Shaping a helical minibinder against ATP synthase subunit F

The chemical problem at this site is how to cover a largely greasy surface, spread over helices, strands and loops, while accommodating the charged groups and exposed backbone among them. The target is subunit F of the A-type ATP synthase from Methanococcoides burtonii, and the binder is a two-helix protein of 66 residues. All structures and effects on binding here are computed predictions, not laboratory measurements.

Target sequence: MELAVVGSSEFVTGFRLAGIKKIYEAKSDELESVVTKVLKDSDVGIFVIHEDDFNKLPEILRDTLSESVDPTVVTLGGTGESSNLREKIKQSVGVDLWK

Starting binder: MSRRRRRRLLKKLIKELYVGIAVAEAFLSARSSGMSEEEAKEIAEEIAEEAEEIAEKALEELEEED

Predicted starting complex, target first:
């Protein structure tokens, strides 16, 4: 089970430096196909995408990502509060992990 | 995959996620302040080691809420 990151070159560079293997650089016109590919990858447990890129997706995909449990989807960059990230992880993951 | 095995694997991924976020923020912050890509990479790499320690403590706190 692996972590996957989708985004612009500068967005993904830090994740790459941290040792994350599944890095998907995507321009705006590539986002839909790349996101669909990541959702089909059974090895992906957590899917990370920038909020700006998430908002560019068709409504159907945005709804799919928001409802996804496997993979757990994390959107970053827009709202800024670190407590939001921990709480989102707990809600998405804690149903199975924390109990 | 069993629910117990998935839960164990997700805890590992949460640590990797926390480290990844800290490193990515350091890189982007350095670039935003005008540093070259090479300088920003050096800063991000220095943060990575410290971020691993912080992530381990954060993961322990999440586990205690079980």

The binder's first helix supplies most of the starting interface. Its L10, L13, I14 and L17 lie against hydrophobic target residues including M1, L3, I46, I89 and V93. Farther along, binder I21 through R31 follow the target helix running from E10 to A18.

Trial 1 is E16Q+A24S+E52R. In the first helix, E16 grazes target L3 and I20, and A24 rests on target G14 and F15; E52, in the second, has no steady partner. Consider this set a slight predicted improvement, which becomes the best design so far. S24 keeps target F15 and hydrogen bonds to the backbone of F11, while Q16 and R52 make only glancing contacts. The new bond is a plausible contributor, but the swaps are not separated.

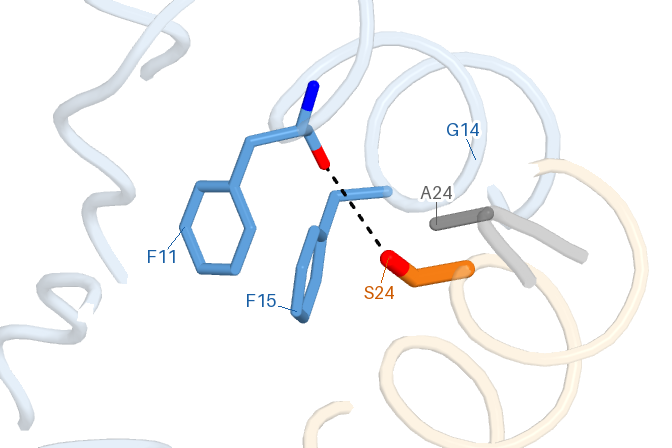
A24S beside target F11, G14 and F15, with the old side chain gray, the new one orange and target residues blue. Each close-up shows one of several predicted models, with close polar atoms joined by dashes; the text counts only contacts that most of the models share.

Trial 2 is L62I, at a second-helix leucine with no lasting target contact. The computed verdict is neutral for binding, so the swap is dropped. I62 reaches target V95 and L97, but touching this loop apparently adds little here.

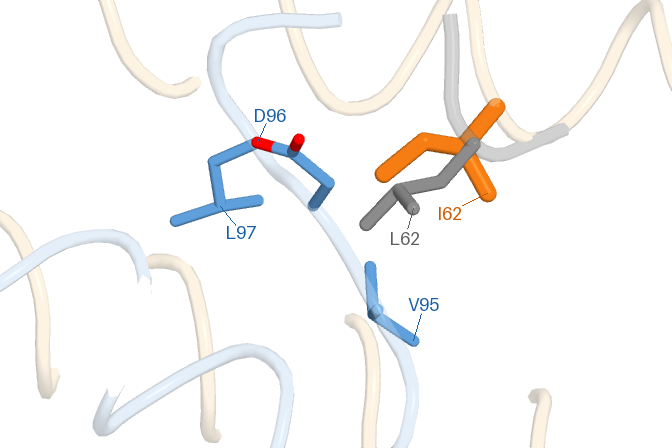
L62I near target V95, D96 and L97.

Trial 3 is L9I+L17M. Binder L9 touches target M1, and binder L17 sits against target L3, I46 and I89. The thing to know is that the pair leaves the modelled interaction about as strong, and it is not kept. I9 retains its partner, and M17 meets target L3, V48 and V74 in a shifted pose, seemingly an even trade of hydrophobic contacts.

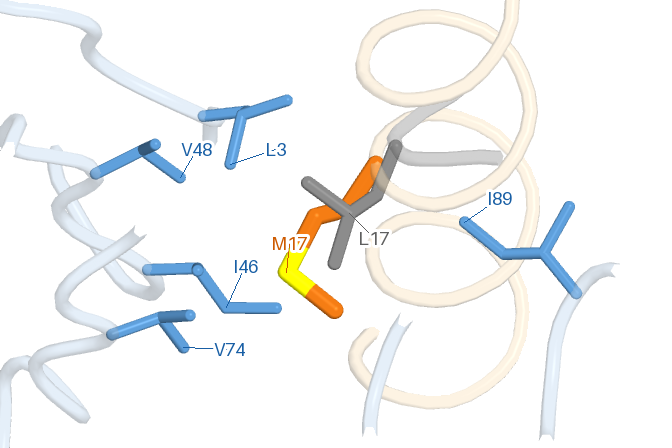
L17M among target L3, I46, V48, V74 and I89.

Trial 4 is I21T+S24A+R52K. Binder I21 nestles among target F15, L76 and L85, S24 bonds to the target backbone, and R52 brushes target L17 and A18. With these swaps present, the binder's hold is predicted to loosen, and they are discarded. T21 scarcely reaches the target, A24 lacks the hydrogen bond, and K52 skims target A18. A small polar residue in a greasy patch is probably costly, though the lost bond may matter too.

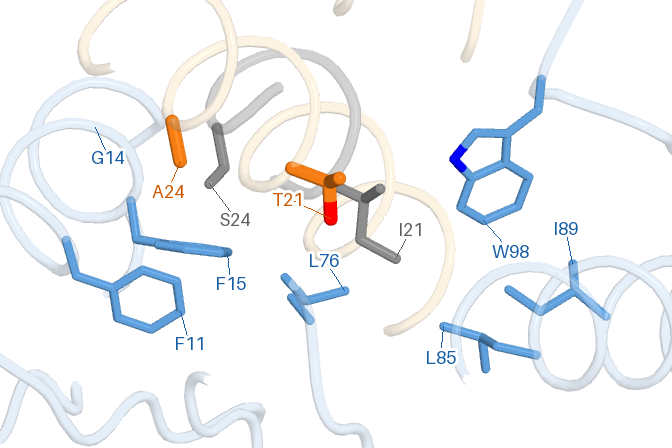
I21T and S24A with target residues including F11, F15, L76 and L85.

Trial 5 is S24L, replacing the serine that contacts target F11 and F15. Note that predicted affinity weakens slightly, so serine stays. Leucine leans on both rings but has no hydroxyl for the backbone, suggesting that added bulk does not quite repay the missing bond.

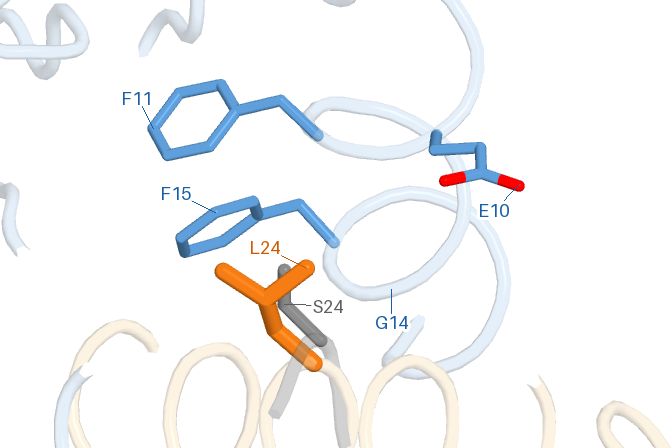
S24L beside target E10, F11, G14 and F15.

Trial 6 is V23A, at a valine lying on target G14 and A18. Consider this swap slightly favorable to predicted binding; it is carried forward. A23 touches only target G14, while binder L28 gains target F11 and binder E45 gains target L17. The smaller side chain may let the helices settle together.

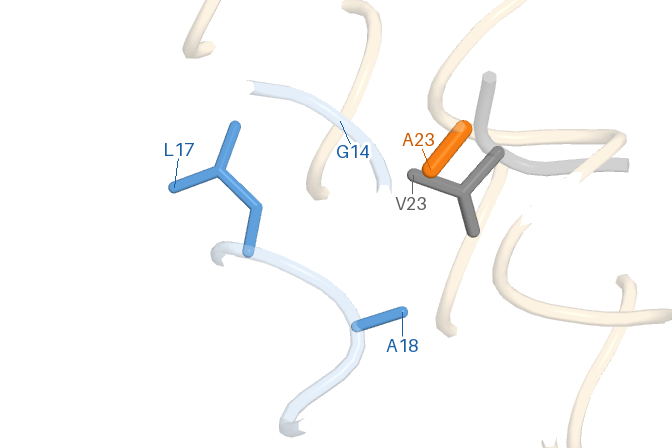
V23A facing target G14, L17 and A18.

Trial 7 is I21F+F27N+R31S. Binder I21 occupies its hydrophobic patch, F27 covers target E10 and T13, and R31 forms a salt bridge with that E10. The predicted verdict is destabilizing for binding, and none is kept. F21 retains the isoleucine's partners, but N27 touches only target T13 and S31 loses the bridge. Either poorer coverage of the glutamate or crowding by the new ring could be responsible.

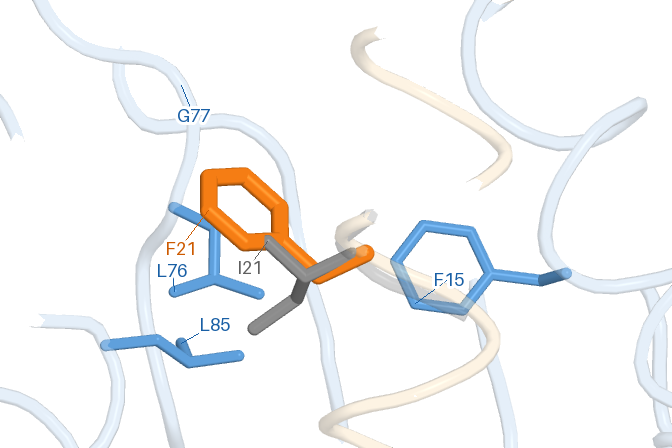
I21F among target F15, L76, G77 and L85.

Trial 8 is K12R+I14F+E25N, all in the first helix. Only I14 has steady partners, target I89, V93 and L97. The thing to know is that the set slightly strengthens the modelled interaction, giving a new best design so far. F14 spans target I46, I89, S92 and V93, while R12 and N25 make no stable contact. The ring may fill more space, although the accompanying change in charge could also contribute.

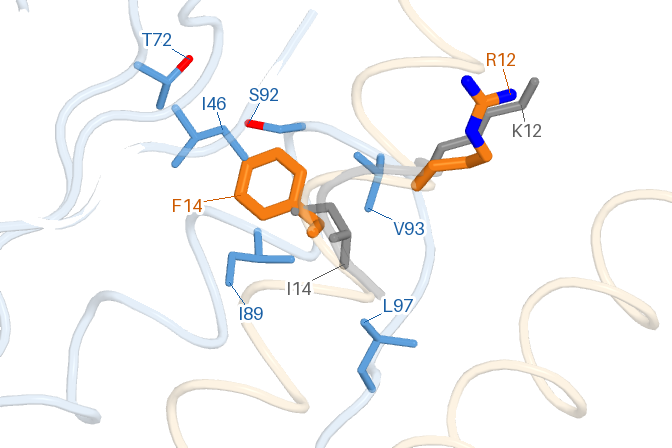
I14F and K12R with target residues including I46, I89, S92 and V93.

Trial 9 is S24V, again at the serine bonded to target F11. With valine present, the binder's hold is expected to loosen, so serine remains. V24 contacts target G14 and F15 without the hydrogen bond. Together with the leucine result, this suggests that a small hydroxyl suits the position better than a larger hydrocarbon.

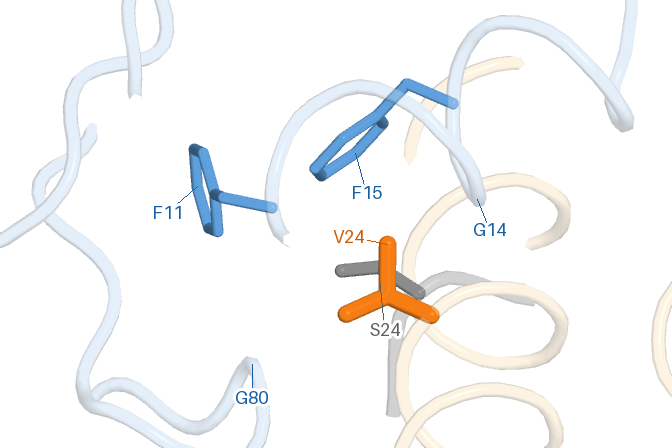
S24V near target F11, G14, F15 and G80.

Trial 10 is I47V+L62I, both in the second helix. I47 has no steady partner, and L62 now grazes target V93 and G94. Note that predicted affinity stays much as it is, and the pair is set aside. Neither new residue holds a target contact, which may explain the indifference.

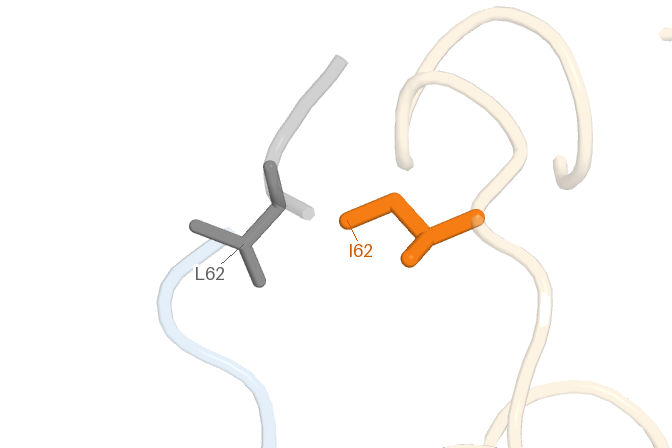
L62I with the old binder laid onto the new pose and no target residue near enough to draw.

Trial 11 is L9I+L62I, changing the leucines beside target M1 and near target V93 and G94. Consider this pair one that tends to leave predicted binding alone; it is not retained. I9 keeps target M1 and I62 meets target G94 and V95, but binder R6 loses its salt bridge to target D70. Gains and losses may cancel.

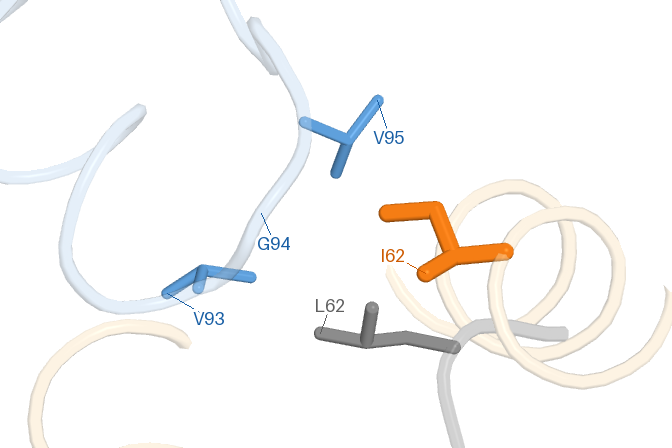
L62I beside target V93, G94 and V95.

Trial 12 is F14I, removing the ring that touches target I46, I89, S92 and V93. The computed verdict is neutral, and F14 stays. Isoleucine returns to target I89, V93 and L97. Either hydrophobe seems adequate, so the ring alone cannot be credited with the gain in trial 8.

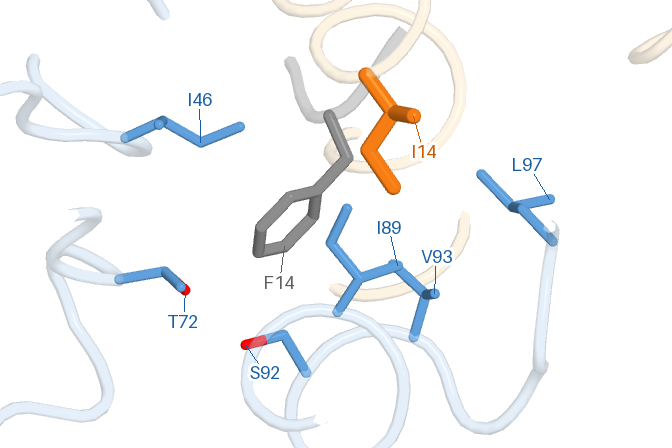
F14I with target residues including I46, I89, V93 and L97.

Trial 13 is L9I+S32G+E45R. Binder L9 touches target M1, S32 has no regular partner, and E45 lies against target L17. The thing to know is that the modelled interaction is about equally strong, so nothing is adopted. I9 and R45 keep the same partners, and G32 gains none. Tolerance of the charge reversal suggests that position 45 meets the leucine through its carbon chain.

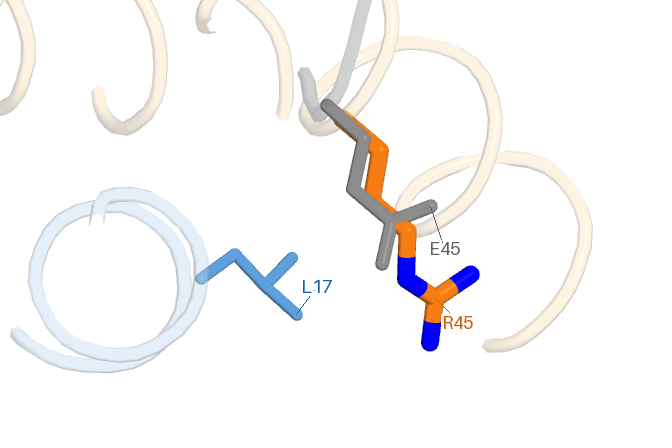
E45R against target L17.

Trial 14 is Q16E, at a glutamine skimming target L3 and I20. With glutamate restored, the binder's grip is predicted to hold, and Q16 stays. E16 makes the same faint contacts, probably too peripheral for charge to matter.

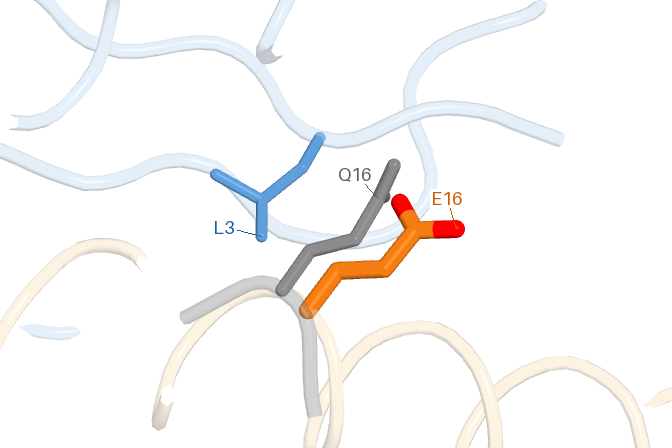
Q16E near target L3.

Trial 15 is R52K, at an arginine that now hydrogen bonds to the backbone of target A18. Note that computed affinity is essentially unchanged, and arginine is kept. Lysine only brushes that alanine, so the bond appears dispensable.

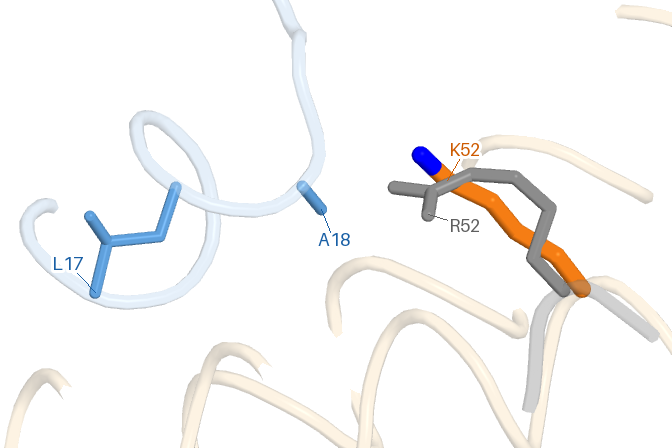
R52K near target L17 and A18.

Trial 16 is L9I+K11M+F14I. Binder L9 touches target M1, K11 touches target V93, and F14 spans target I46, I89, S92 and V93. Consider this set neutral for predicted binding; the best design so far stands. I9 and M11 preserve their predecessors' contacts, and I14 keeps target I89 and V93, which is apparently enough hydrophobic cover.

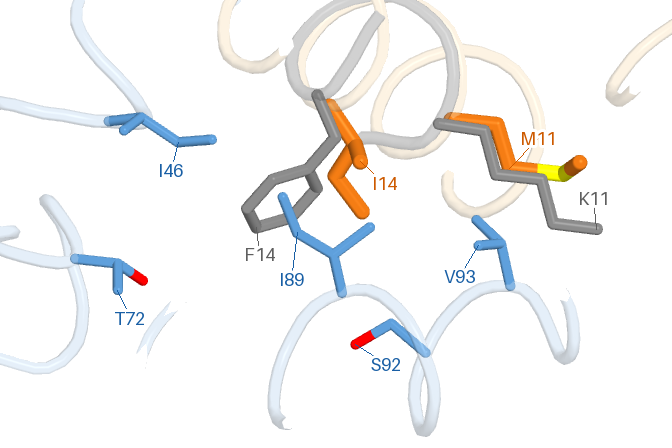
F14I and K11M with target I46, T72, I89, S92 and V93.

Trial 17 is L10G+L62I. Binder L10 now rests on target M1, and L62 lightly touches target V93 and G94. Provided both swaps are present, the binder's hold is predicted to tighten greatly, and both are kept. The pose shifts, leaving G10 just in reach of target I89, V93 and L97, and I62 against target L97 and W98. Binder R6 gives up target D70 and bonds to the backbone of V93, while binder R7 bonds to that of L97. Removing the side chain at position 10 may make room for the target's C-terminal segment, outweighing glycine's usual cost in a helix. L62I is neutral earlier, but L10G is never tried alone, so the gain may need both.

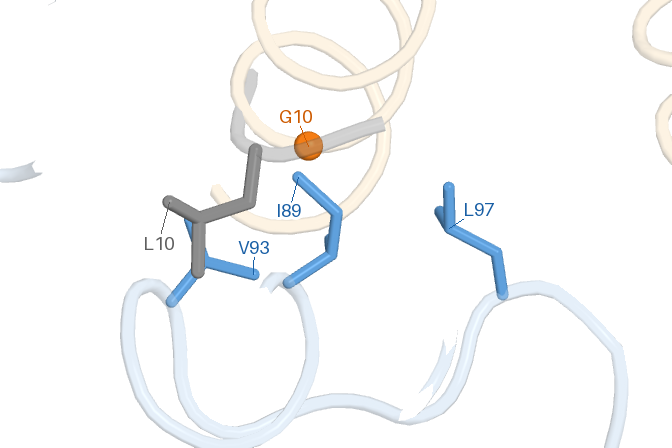
L10G with the old binder laid onto the new pose, near target I89, V93 and L97.

The overall best is this design, carrying L10G+K12R+I14F+E16Q+V23A+A24S+E25N+E52R+L62I. It is predicted to bind far better than the start, with a confidently modelled interface.

Final binder: MSRRRRRRLGKRLFKQLYVGIAASNAFLSARSSGMSEEEAKEIAEEIAEEAREIAEKALEEIEEED

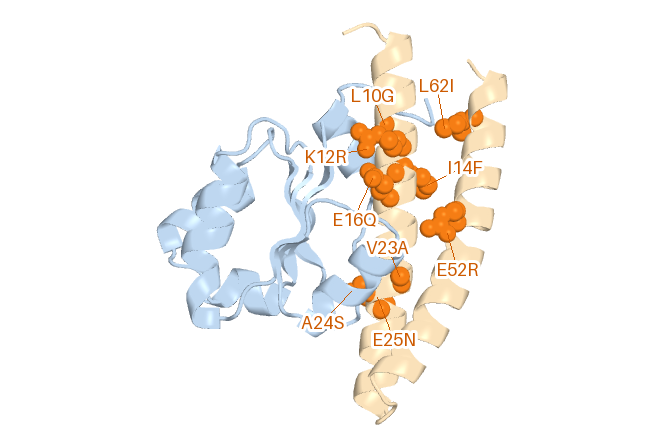
The whole final complex, with the target pale blue, the binder pale orange and side chains that differ from the start as orange spheres.

The predictions favor a hydrophobic stripe at binder positions 13, 14, 17 and 21, covering target L3, F15, I46, L76, L85 and I89. Before the final change of pose, position 14 accepts isoleucine or phenylalanine, and 17 leucine or methionine. Against the target helix they favor alanine at 23, a hydrogen-bonding serine at 24, and keeping F27 and R31 over target E10. Toward the target's C-terminus they favor glycine at 10 together with isoleucine at 62, with binder R6 and R7 bonding to backbone. They disfavor valine or leucine at 24 and, on evidence from combined swaps only, a small polar residue at 21 or a ring there together with the loss of binder F27 and R31.